Designing a minibinder for a bacterial gamma-butyrobetaine hydroxylase-like domain

The binder covers an exposed strand and a neighbouring hydrophobic patch on a bacterial gamma-butyrobetaine hydroxylase-like N-terminal domain-containing protein. Every structure and outcome here comes from computation rather than measurement.

Target sequence: MAGLKPNTPQPTALTLHQGARMLDIAFDDGSAFSLPCEYLRVYSPSAEVRGHGAGPGVLQTGKREVNIVAIEPVGNYAVKLVFDDGHDSGLYSWDWLFELGRDQTTLWQDYLDKLTAHGASRDQSSNASRDRLDNASRAPQRHD

Starting 63-residue binder: QLKLIRKALEKFLEAMKKGEEEHELLIIYKGKFYQFKSGNKNKDYKKQMERIEKFLEEVKKEE

The binder's first strand pairs with the target's: binder E22, E24, L26 and I28 form backbone hydrogen bonds with target Q18, L16, L14 and T12, respectively. From the binder's second strand, F33 rests against target P73, G75, N76 and W94. Each design makes substitutions in the best design so far, initially this binder, and is compared with it.

Q: How do E24L and N42G affect the bound state?

A: They are predicted to destabilise it. Binder L24 keeps glutamate's contacts with target L16 and I71, and loop position 42 makes no steady contact either way. Binder I27 loses target A13 while binder I28 gains target W94. These contacts leave the decline unexplained.

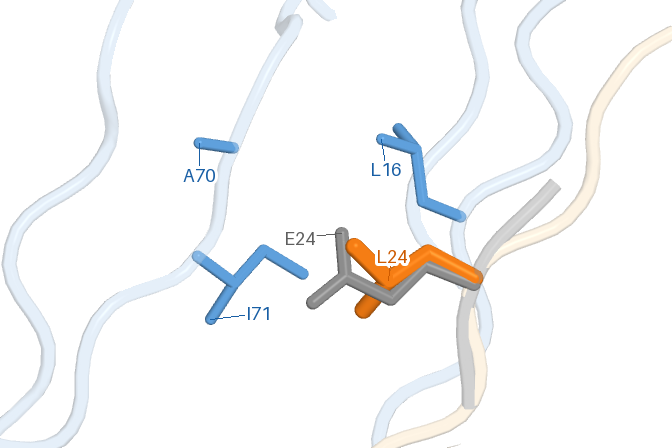
E24L near target L16 and I71, with the old side chain gray, the new one orange and target residues blue. Dashes in these pictures mark polar contacts in a single prediction; the description keeps to bonds found in a majority of the models.

Q: E22K, I28L and I52L: keep or toss?

A: Either; predicted binding is about the same, so the starting design stays. Binder loop position 22 loses its backbone bond to target Q18. Binder L28 trades packing against target T12 for W94, possibly compensating. Binder helix position 52 stays off the interface.

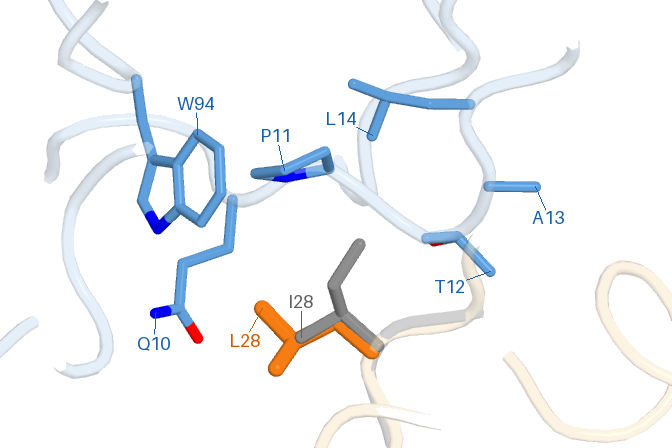
I28L near target P11, T12 and W94.

Q: Briefly: E22L, E24L, I28S and binding?

A: They greatly impair it in the prediction, and no reliable bound arrangement emerges. Small, polar serine may poorly replace binder I28 against target P11 and T12, but its effect is not isolated.

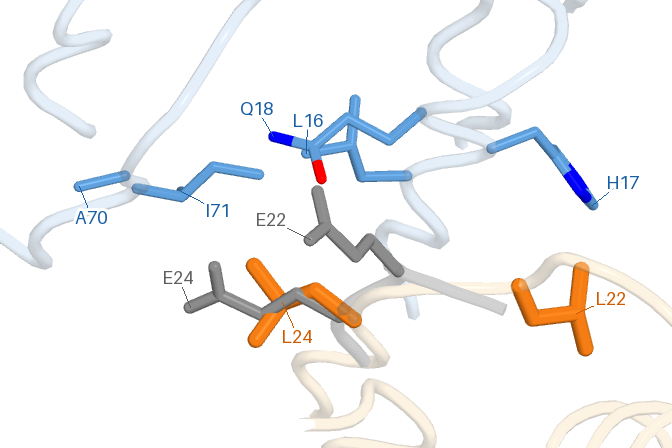
E22L and E24L near target L16, Q18 and I71.

Q: What's the verdict on A8F, E24M and I27S?

A: Unfavourable, with much weaker predicted binding. The binder cannot be placed with confidence, so its new contacts are unknown. Binder I27 and, lightly, helix residue A8 originally meet target A13; changing both may spoil that fit.

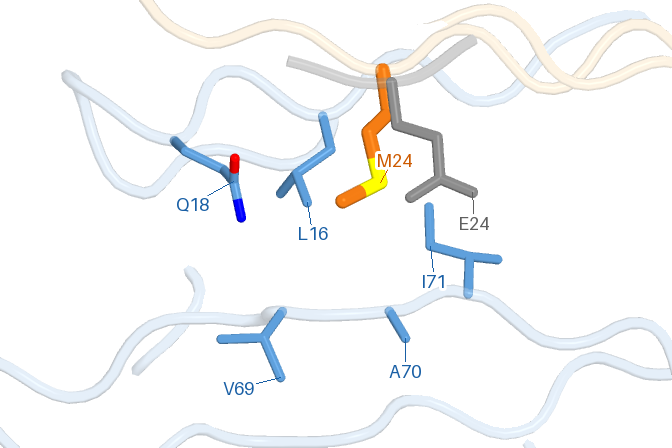
E24M near target L16 and I71.

Q: Is the L26F, I28Y variant better, worse or a tie?

A: Far worse, as modelled. Binder F26 shifts from target P73 to L14 and I71, binder Y28 stops packing against target T12, and binder E22 releases target Q18. Two added rings may be too bulky together.

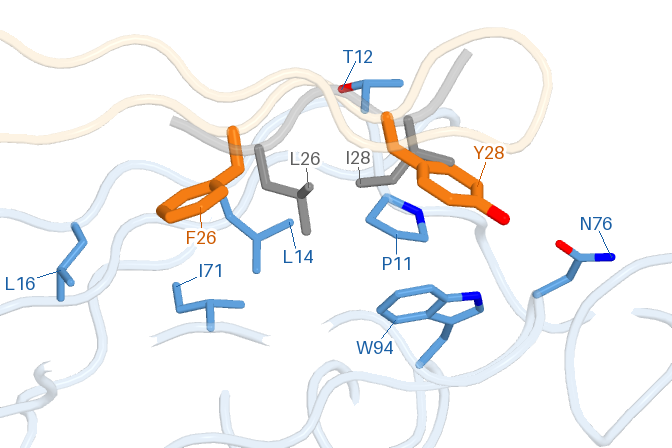
L26F and I28Y near target P11, L14 and I71.

Q: Would L4I, H23A and K37R make a stronger or weaker candidate?

A: Stronger, by prediction, and all three carry forward. Binder I4, in the first helix, now packs against target D28. Binder A23 gives up target H17, which binder E21 now hydrogen-bonds. Binder F12 and I28 gain target T15 and W94, respectively, though binder E24 loses its packing. Binder R37 makes no steady contact. No single substitution can be credited.

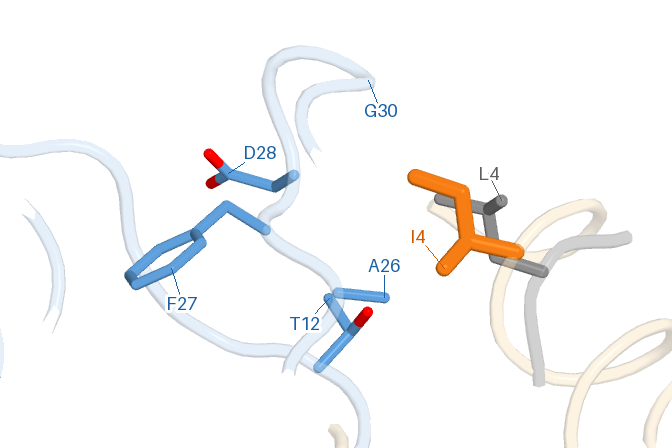
L4I near target T12, F27 and D28.

Q: What do Q1L, E21L and L25N do to the bound state?

A: They are predicted to destabilise it severely, leaving no trustworthy placement. The replaced binder residues contact target T12, H17 and T15, respectively, so several supports may disappear at once.

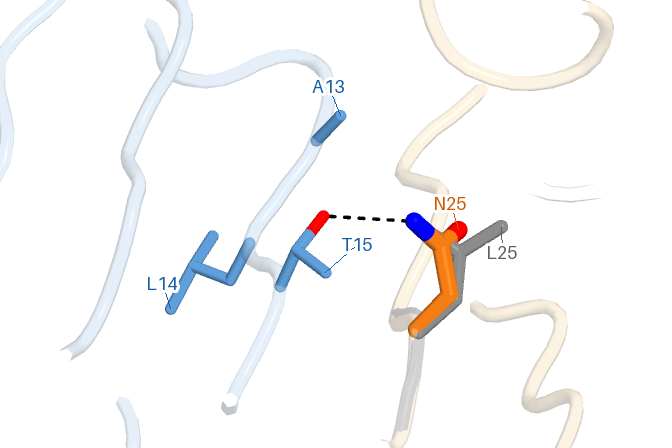
L25N near target A13, L14 and T15.

Q: I4L and I28L: keep or toss, binding-wise?

A: Toss; predicted binding worsens. Binder L4 only grazes target D28. Binder L28 keeps its backbone bond but loses packing against target P11, T12 and W94. Leucine and isoleucine are isomers, so shape may matter here.

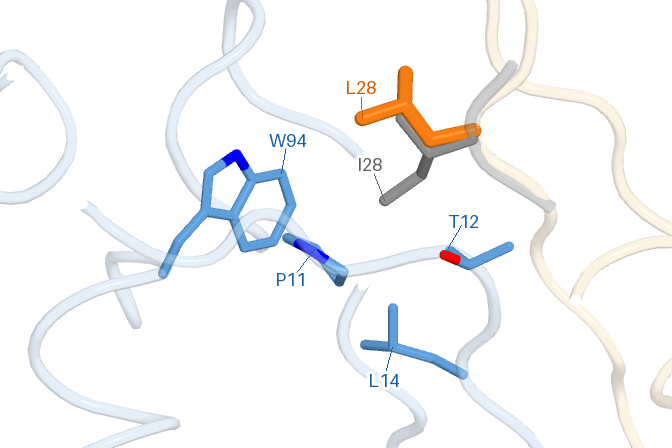
I28L near target P11, T12 and W94.

Q: In short, what do I4N, I28H and F33W do to binding?

A: They sharply impair predicted binding. Binder N4 gains a hydrogen bond to the backbone of target F27, and binder W33 adds target L14. However, the more polar binder H28 loses target P11 and W94, which may outweigh those gains.

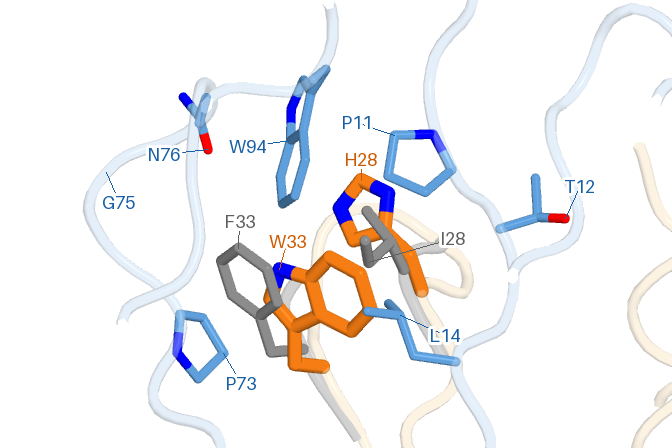
I28H and F33W near target P11, P73 and W94.

Q: What's the verdict on F12V, E21S and L26F?

A: Neutral; predicted binding is roughly unchanged, and none carries forward. Binder V12 and S21 lose target T15 and H17, while binder F26 again trades target P73 for L14 and I71. Phenylalanine therefore seems tolerable at 26 in this combination.

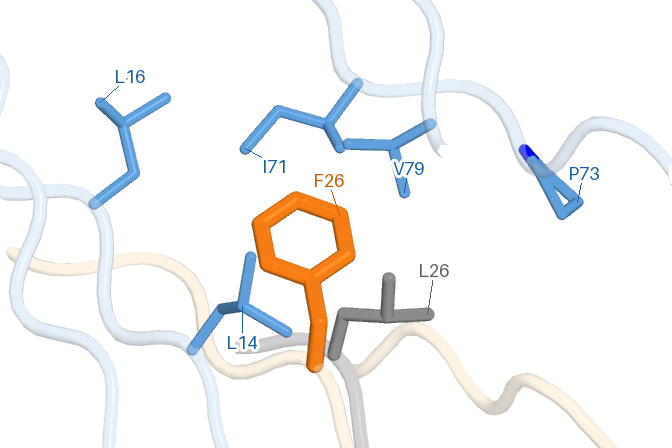
L26F near target L14, I71 and P73.

Q: Better, worse or tie for I4L, E22P and I52F?

A: Much worse, in the prediction. Binder P22 loses the backbone bond to target Q18, and binder L4 leaves target D28; binder F52 makes no steady contact. Other designs lose that bond and still tie, so wider losses at target T15, H17 and W94 may contribute.

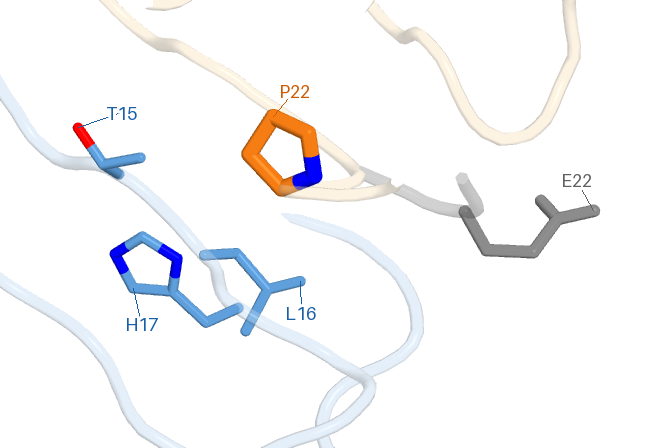
E22P near target T15, L16 and H17, with the old binder laid onto the new pose.

Q: Would I27E and Q35L give a stronger or weaker candidate?

A: Far weaker, as computed. Charged binder E27 only brushes target A13, where isoleucine packs. Binder L35 lacks the side-chain amide with which glutamine bonds to the backbone of target I71. Either loss could matter.

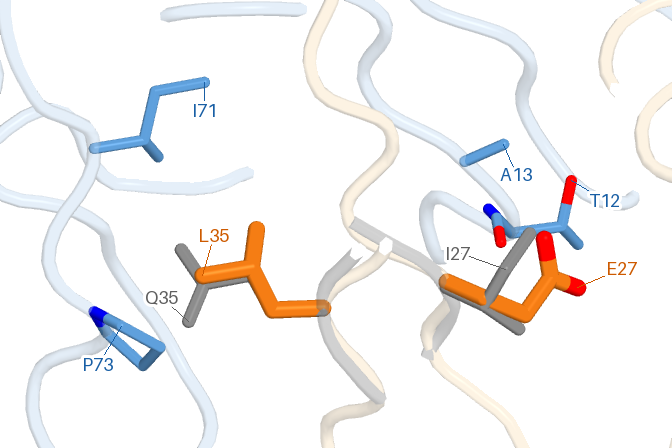
I27E and Q35L near target A13 and I71.

Q: How would you characterise the impact of A23V, L25E and L26I?

A: The modelled bound state is destabilised. Binder E25 adds a hydrogen bond to target T15, but binder F12 and E21 lose target T15 and H17. Binder V23 makes only glancing contact, and binder I26 moves from target P73 to I71. The new bond apparently cannot offset the rest.

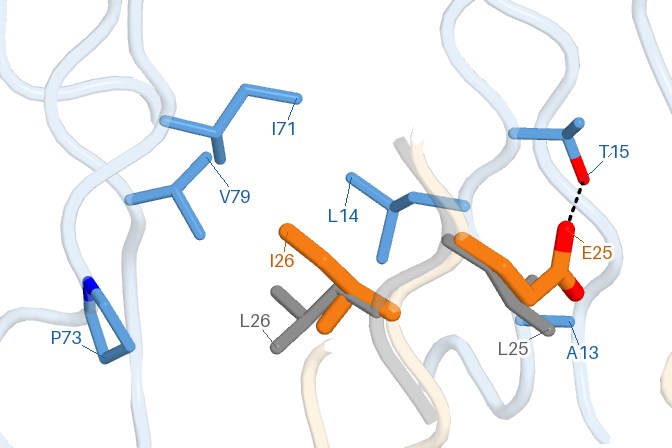
L25E and L26I near target T15, I71 and P73.

Q: A8M, E21L and E24K: keep or toss?

A: Toss; binding is expected to weaken. Binder M8 and K24 gain packing against target A13 and L16, respectively. However, binder L21 cannot replace glutamate's hydrogen bond to target H17, which may contribute.

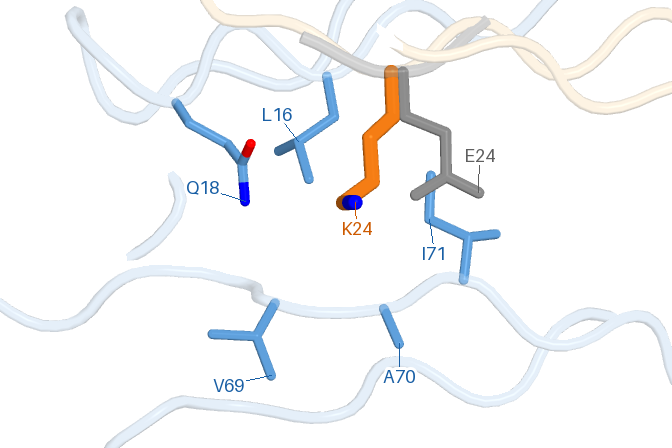
E24K near target L16, Q18 and I71.

Q: Briefly: A15I, E24L and binding?

A: They improve predicted binding, and both carry forward. Binder I15 reaches from the first helix to skim target H17. Binder L24 keeps its backbone bond and adds packing against target L16, plausibly a good hydrophobic match. E24L fares worse alongside N42G in the starting binder, so it cannot take sole credit.

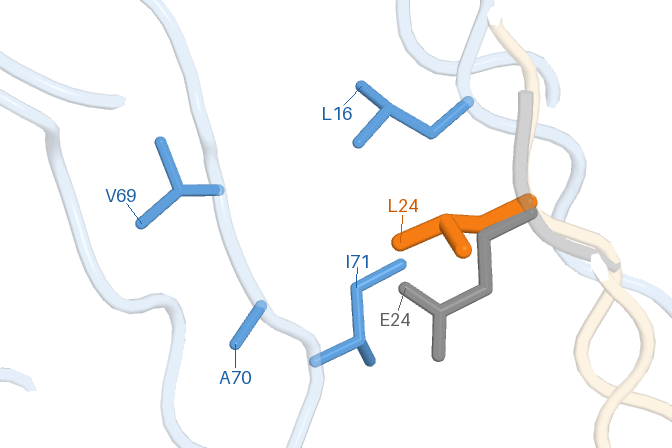
E24L near target L16, V69 and I71.

Q: What's the verdict on I15V, A23L and F33S?

A: Unfavourable, with weaker predicted binding. Binder V15 slips away from target H17, while binder L23 meets target T15 and H17. Binder S33 retains target P73 but loses W94, suggesting that serine covers this hydrophobic patch poorly.

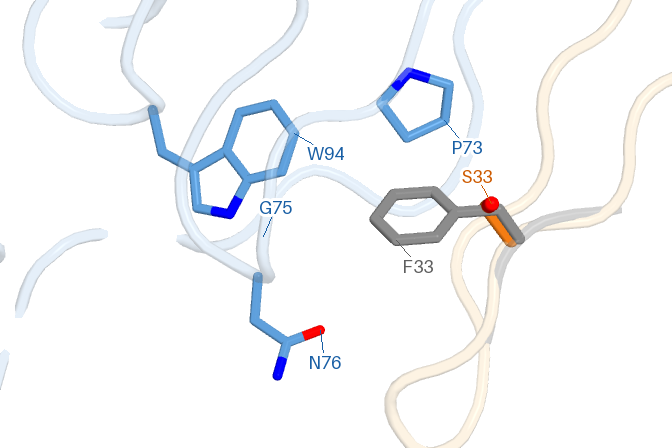
F33S near target P73 and W94.

Q: Is the E22I, L26I, I28M variant a stronger or weaker candidate?

A: Weaker, the prediction suggests. Binder I22 preserves the contacts with target Q18, and binder M28 adds target L14. Binder I26 exchanges target P73 for I71, but a similar shift occurs in a tie, so the contacts offer no clear explanation.

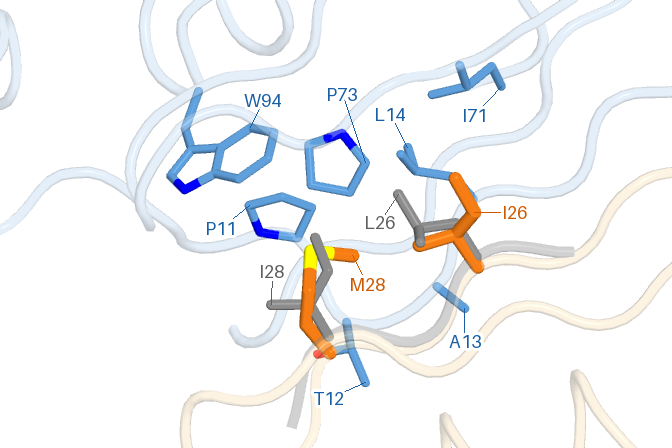
L26I and I28M near target L14, I71 and P73.

The best design overall carries L4I, A15I, H23A, E24L and K37R. It is predicted to bind far better than the start, with a confidently modelled interface.

Final sequence: QLKIIRKALEKFLEIMKKGEEEALLLIIYKGKFYQFRSGNKNKDYKKQMERIEKFLEEVKKEE

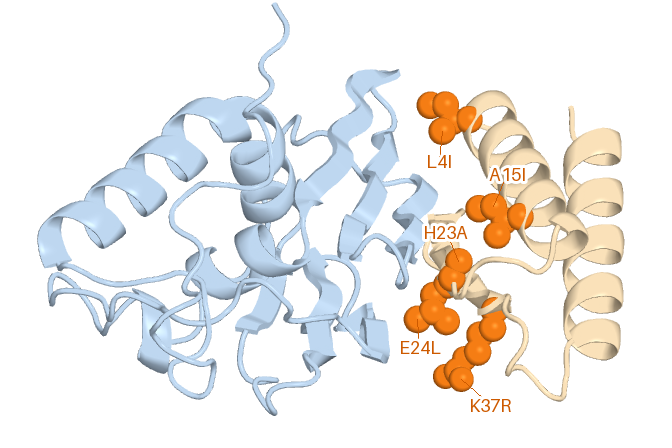
The final complex, with the target pale blue, the binder pale orange and side chains that differ from the start as orange spheres.

The predictions favour a binder whose positions 22, 24, 26 and 28 pair through the backbone with target Q18, L16, L14 and T12. Along that strand they favour medium-sized hydrophobic side chains: binder L24 against target L16, L26 against target P73, I27 against target A13, and I28 against target P11, T12 and W94. Binder F33 supplies a ring over target P73 and W94, and binder I4 packs against target D28. Polar side chains suit binder 21 and 35, where glutamate bonds to target H17 and glutamine to the backbone of target I71.

Because the substitutions come in groups, individual warnings are inferences. The predictions lean against polar replacements at binder 25, 27, 28 and 33, proline at 22, leucine at 21 or 35, isoleucine at 26, and aromatic rings at 26 and 28 together.